Changing a minibinder one residue at a time

The target is a blue (type 1) copper domain-containing protein from a Verrucomicrobiota bacterium.

Target sequence: MNTYYLRNLAMLALPLLLFATGCGPGQDANNSNATSAKDQSAQSSAPIGTTHEIAMRGDVTGFFFEPKELTIQRGDLVRWKMVDGAPHNVNFTGREFPQGARVLLENRRKLLGAMLAAPGQVYEIHFTNEYPPGEYNYVCDPHAVLNMTGKITLVEDSQLAASNSNP

Starting binder sequence: NNSSGNLTPAQARALDEAIRIAKGDIRIFRISRNVYKRKLRRAKRSGDDRAKNELEQLLEGFKDALEFLEDVLAELKRLRAQ

Computed backbone of the complex, before any changes:
Amino acid sequence: MNTYYLRNLAMLALPLLLFATGCGPGQDANNSNATSAKDQSAQSSAPIGTTHEIAMRGDVTGFFFEPKELTIQRGDLVRWKMVDGAPHNVNFTGREFPQGARVLLENRRKLLGAMLAAPGQVYEIHFTNEYPPGEYNYVCDPHAVLNMTGKITLVEDSQLAASNSNP
Amino acid sequence: NNSSGNLTPAQARALDEAIRIAKGDIRIFRISRNVYKRKLRRAKRSGDDRAKNELEQLLEGFKDALEFLEDVLAELKRLRAQ
Repeated sequence: MNTYYLRNLAMLALPLLLFATGCGPGQDANNSNATSAKDQSAQSSAPIGTTHEIAMRGDVTGFFFEPKELTIQRGDLVRWKMVDGAPHNVNFTGREFPQGARVLLENRRKLLGAMLAAPGQVYEIHFTNEYPPGEYNYVCDPHAVLNMTGKITLVEDSQLAASNSNP
Repeated sequence: NNSSGNLTPAQARALDEAIRIAKGDIRIFRISRNVYKRKLRRAKRSGDDRAKNELEQLLEGFKDALEFLEDVLAELKRLRAQ
């Protein structure tokens, strides 16, 4: 565990050519399709609902998720975006969330989010039908002492639960 | 003056604000890290291995993020000076 993990001498080799030359023409990084196409190709097993955006912010008023509380339906996607006051993360460990949700979040690597430092970086959870309805509480760990906390309320499928609750 | 590195007054104000923000972030980060360090010590004493492992992983993230924030602050200060 050990010193020979320095085997990545190529990572220490400085790709100055990429950095200093201001690079060649015109490859859009976003030409990649990586974000959009892969999201679309993953959708076949679960309906795509609404995409909700939560800003992760730090300004003169404090550190916060905006909105702090969000109600969503199963199938919806939640996207946390790092805006300012970096770094931020989204951490559900040690917070209240529905029975059975831990294994889903953990297996999908969404239980303890990595620190996001650059503006525009995102953290996403697609709340598919496997997620139990209820309240999913989370924090930003760097700013938890300043009450940077949030809550997702996941209701049942609104087409079944809300529209049919009183037939 | 040595700050003649082509800073306009607007750029200087933006750097001063960014430095102020970065210093505040580092201070808050250190406070938060110390809270989790105390929690880790308690988890070790009580033999709570799940909490210990989660807190160790979290604290490694804090260490990396703090090093990054300190590097950012140092670079902002260099830009402000030149």

Every structure and binding outcome here is a prediction, not a measurement.

What does Leu58Ala do to the binder? Leu58, on its second helix, rests against the target's Leu112 and Asp141. The variant ranks better and becomes the current lead. Ala58 only grazes those residues and Asn91, but the binder shifts, bringing its Ile31, Arg50 and Glu54 against the target's Val145, Arg102 and Thr93, respectively. Removing bulk may let the helices settle more closely.

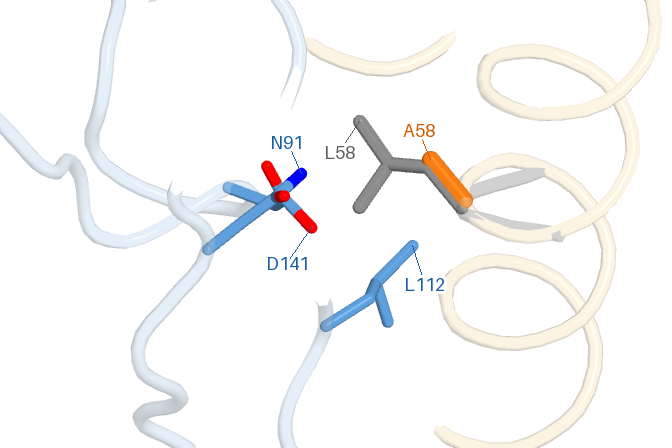
Leu58Ala near the target's Asn91, Leu112 and Asp141, with the old binder overlaid on the new pose, the old side chain gray, the new one orange and target residues blue. In every panel, a dashed line is a polar contact in that particular model; the description keeps to bonds found in a majority of the models.

What about Gln11Met, on the first helix, where the glutamine has no consistent contact with the target? This variant outperforms the current lead in silico and replaces it. The pose moves, yet methionine finds no lasting partner either, so the contacts leave the gain unexplained.

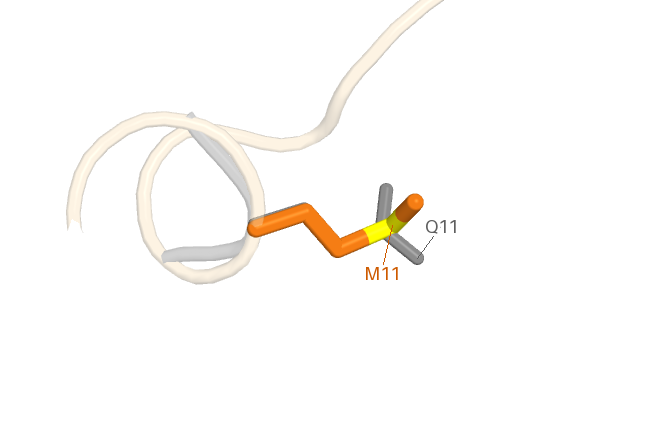
Gln11Met, with no target residue near enough to draw.

How does Ala18Ile fare? Ala18, further along that helix, also lacks a regular partner. The variant ranks worse and is dropped. The binder shifts without Ile18 gaining a stable contact. One possible cost is that a β-branched side chain suits a helix less well than alanine does.

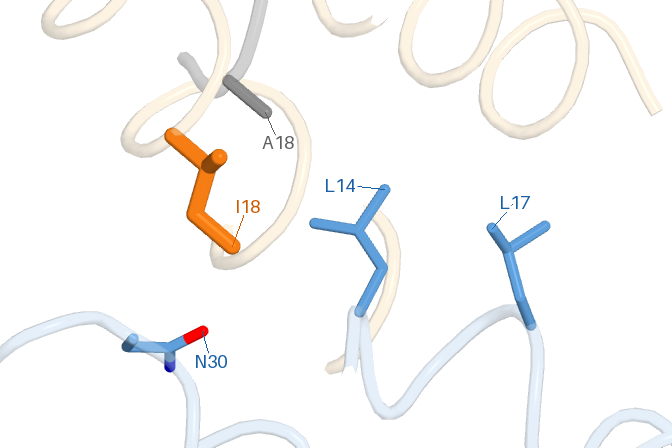
Ala18Ile with the target's Leu14, Leu17 and Asn30.

What happens with Phe62Lys? This second-helix ring lies against Asp141 and Pro142 in a target loop. The variant is expected to be a much weaker binder, and no reliable pose emerges. Lysine could in principle pair with the aspartate, but a flexible, charged chain is probably a poor substitute for a flat, nonpolar face against proline.

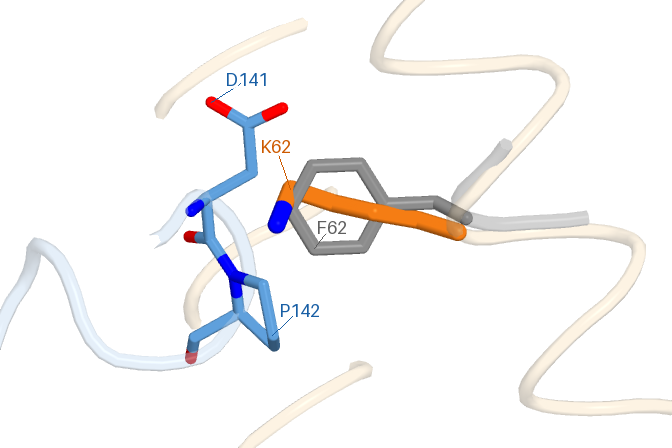
Phe62Lys laid onto the earlier pose, beside the target's Asp141 and Pro142.

And Ile28Gln, which alters a first-helix residue touching the target's Leu146? It ranks far worse, and the prediction cannot place the binder with confidence. Isoleucine and leucine form a hydrophobic contact that a polar amide would likely disrupt.

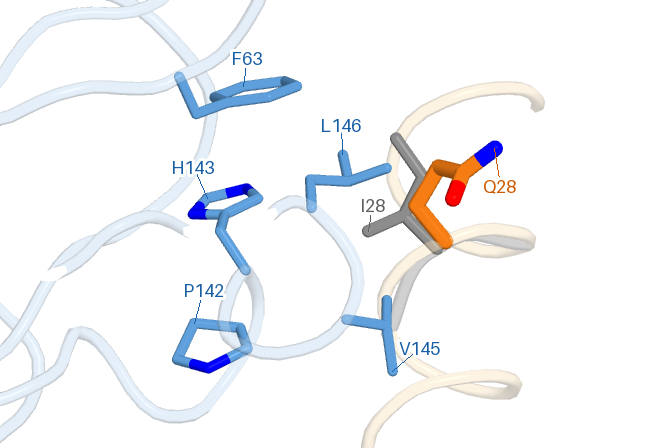
Ile28Gln laid onto the earlier pose, near the target's Phe63, Pro142, His143, Val145 and Leu146.

What comes of Ile21Val? Ile21, on the first helix, has no persistent target contact at this stage. The variant ranks about level with the current lead, so isoleucine stays. Val21 does meet the target's Thr3 and Arg7, but these contacts bring no clear predicted benefit.

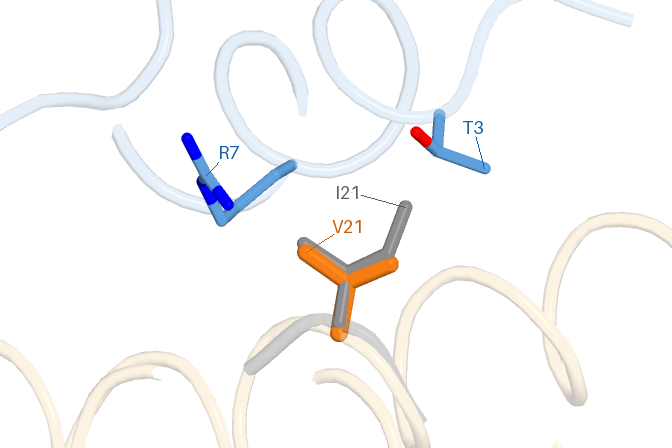
Ile21Val with the target's Thr3 and Arg7.

How does the binder respond to Arg50Ala? Arg50, on the second helix, lies against the target's Arg102, putting two positive charges close together. The variant underperforms badly in silico and has no dependable pose. Arginines can stack despite their like charges, and that contact may be worth more than the repulsion costs.

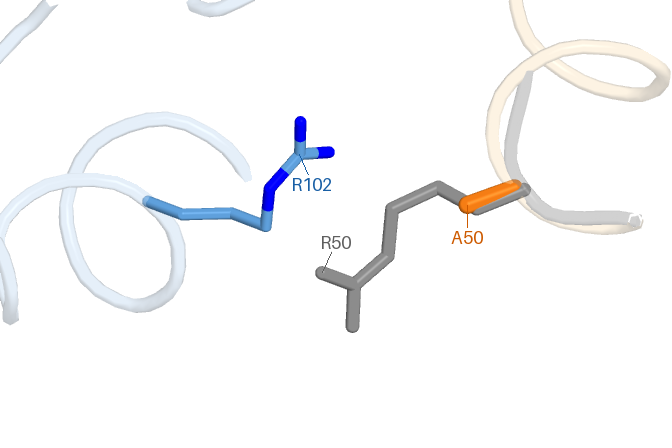
Arg50Ala laid onto the earlier pose, beside the target's Arg102.

What about Ala14Glu, at a first-helix position with no regular target contact? The variant ranks far better and takes over as the current lead. Glu14 itself only brushes the target's Leu6. The pose adjusts, however, so that the binder's Ile21 meets the target's Tyr4 and its Phe29 reaches Ala86. The gain may come from this reseating, though the contacts do not show why glutamate prompts it.

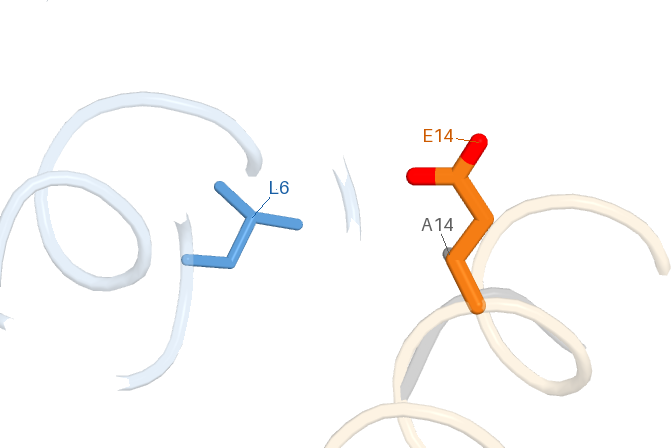
Ala14Glu next to the target's Leu6.

What does Phe29Glu do? This first-helix ring now touches the target's Ala86, Pro87, Pro142 and His143, bridging two loops. The variant is expected to bind far more weakly. In a different pose, Glu29 contacts Pro87 and hydrogen-bonds to His143, but no longer reaches Ala86 or Pro142. The new bond apparently cannot repay the loss of broad nonpolar contact.

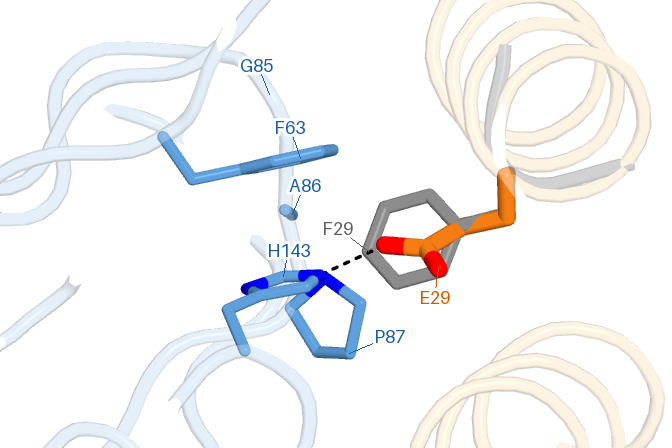
Phe29Glu among the target's Phe63, Gly85, Ala86, Pro87 and His143.

Does Tyr36Phe make a difference? Tyr36, on the first helix, both leans on the target's Asp141 and hydrogen-bonds to it. The two designs perform about equally in silico, and tyrosine is retained. Phe36 keeps the ring contact without the bond, while the binder's Asp25 nestles against the target's Tyr4. The hydroxyl seems dispensable.

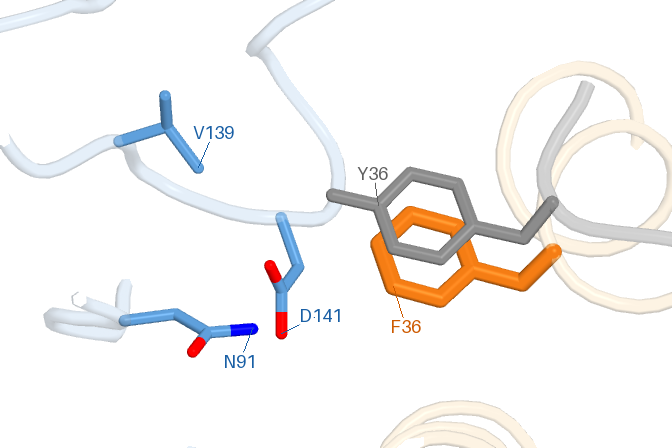
Tyr36Phe with the target's Asn91, Val139 and Asp141.

What follows from Glu75Lys, a charge reversal at a second-helix position with no lasting target contact? It ranks far worse. Lys75 finds no partner either, but the binder moves: its Leu76 meets the target's Leu9, and its Ile21 leaves Tyr4. Altered charge balance within the binder might be responsible, though the contacts cannot establish that.

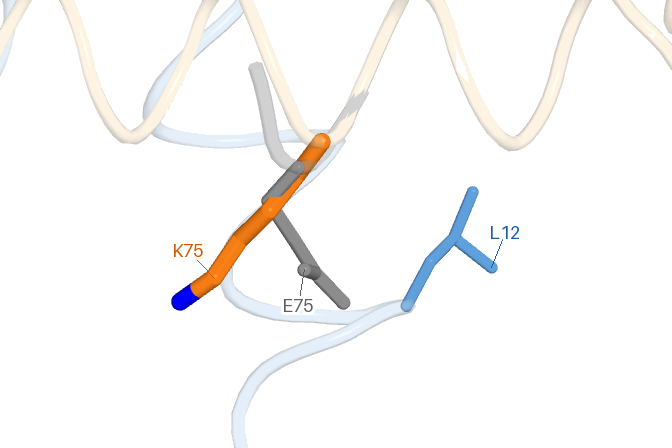
Glu75Lys near the target's Leu12.

How does Phe29His compare, putting a smaller, polar ring where phenylalanine spans the target's Ala86, Pro87, Pro142 and His143? It underperforms the current lead by a wide margin in silico. The binder adopts another pose, with His29 touching the target's Phe63 and hydrogen-bonding to His143. A ring alone seems insufficient, and phenylalanine's size and hydrophobicity probably matter.

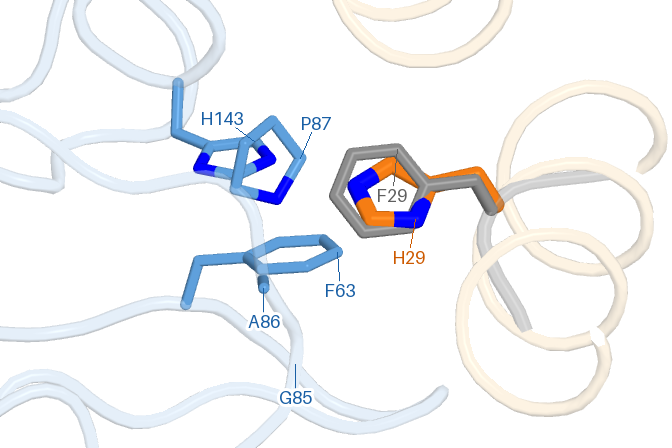
Phe29His among the target's Phe63, Gly85, Ala86, Pro87 and His143.

What about Leu76Ile? Leu76, late in the second helix, has no consistent target contact in the current lead. The variant is expected to be a much weaker binder. Ile76 just skims the target's Ala10, and as the pose shifts, the binder's Asp25 and Phe29 lose Ala86 while its Phe68 loses Pro87. Moving the side chain's branch point may disturb how the helices fit together.

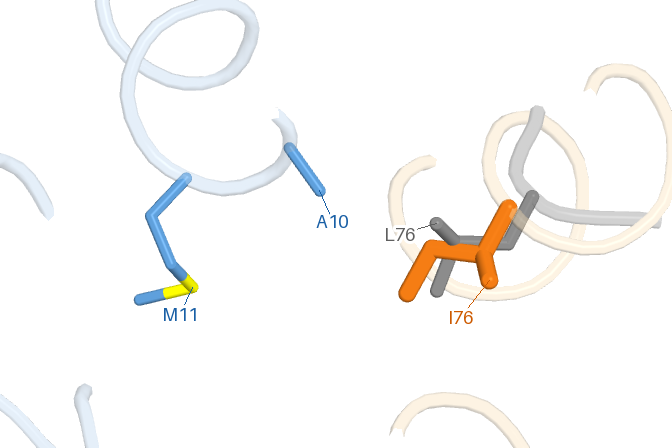
Leu76Ile with the target's Ala10 and Met11.

Where does Phe29Ser leave things, with a small hydroxyl group replacing the ring that bridges the target's Pro87 and Pro142 loops? The variant ranks far worse. Ser29 makes only glancing contact with Pro87. In the shifted pose the binder's Ile28 gains the target's Phe63, but its Ile21 loses Tyr4 and its Phe68 loses Pro87. Like glutamate and histidine, serine probably offers too little nonpolar surface.

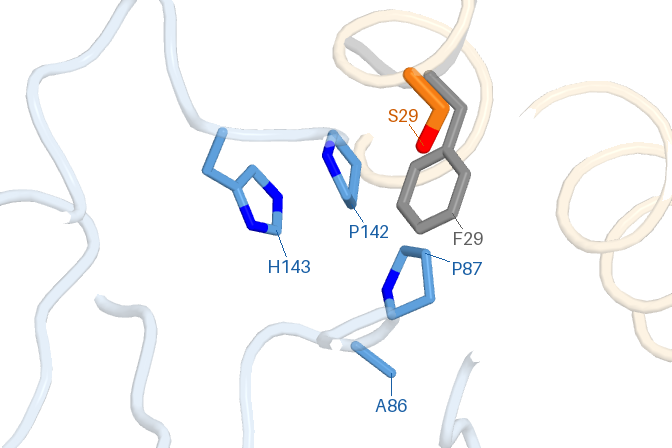
Phe29Ser with the target's Ala86, Pro87, Pro142 and His143.

What does Gln57Val do at a second-helix position resting on the target's Leu112? The ranking is essentially unchanged, so glutamine remains. Valine keeps the same contact, which suggests that this spot accepts either polar or nonpolar side chains.

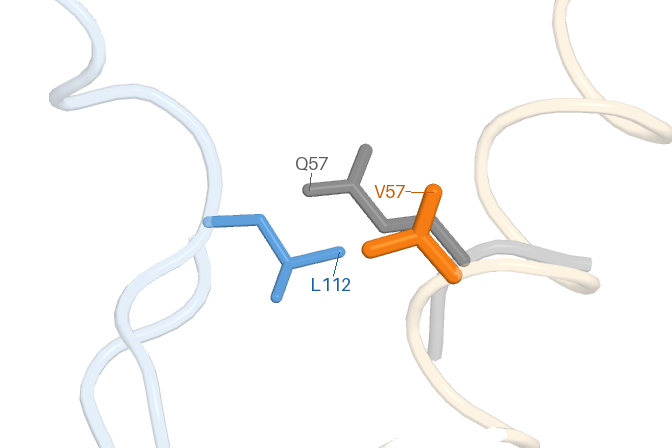
Gln57Val beside the target's Leu112.

How does Asp25Tyr fare? Asp25, on the first helix, hydrogen-bonds to the target's Tyr4 and touches Ala86. The variant underperforms severely in silico, with no trustworthy pose. Tyrosine removes the carboxylate and adds considerable bulk, and either could be the cause.

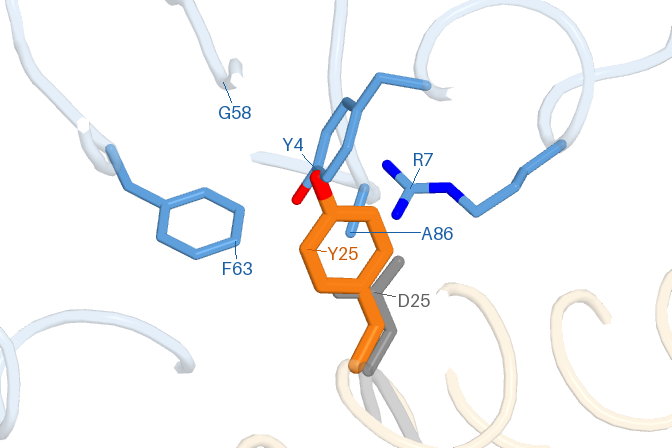
Asp25Tyr laid onto the earlier pose, near the target's Tyr4, Arg7, Gly58, Phe63 and Ala86.

The best design overall carries Leu58Ala, Gln11Met and Ala14Glu. It ranks far better than the starting binder, and its interface is predicted with confidence.

Final binder sequence: NNSSGNLTPAMARELDEAIRIAKGDIRIFRISRNVYKRKLRRAKRSGDDRAKNELEQALEGFKDALEFLEDVLAELKRLRAQ

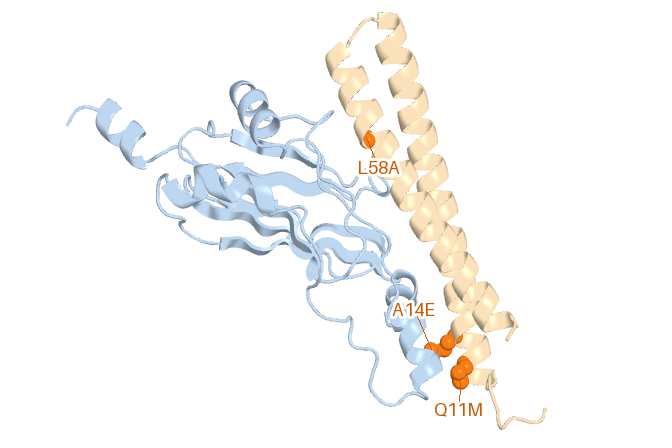
The final complex, with the target pale blue, the binder pale orange and the changed side chains as orange spheres.

So what does this target want? The predictions favor nonpolar side chains against its loops: the binder's Phe29 bridging Pro87 and Pro142, Phe62 on Asp141 and Pro142, and Ile28 on Leu146. They also favor a compact, hydrogen-bonding Asp25 by the target's Tyr4 and a long Arg50 against its Arg102. Either tyrosine or phenylalanine serves at binder position 36, and glutamine or valine at 57.

Other modelled contacts go untested. The binder's Ser32 hydrogen-bonds to the backbone of the target's Pro142, its Glu54 forms a salt bridge with Arg102, and its Ala65, Phe68 and Leu69 gather around Pro87.

On the binder's margins, the predictions prefer alanine to leucine at 58, along with Met11 and Glu14, all changes that shift the pose while making little direct contact. They argue against polar replacements at 28, 29 and 62, a bulky ring at 25 and trimming Arg50. They also disfavor isoleucine at 18 or 76 and lysine at 75, so a position without a target contact should not be assumed free to change.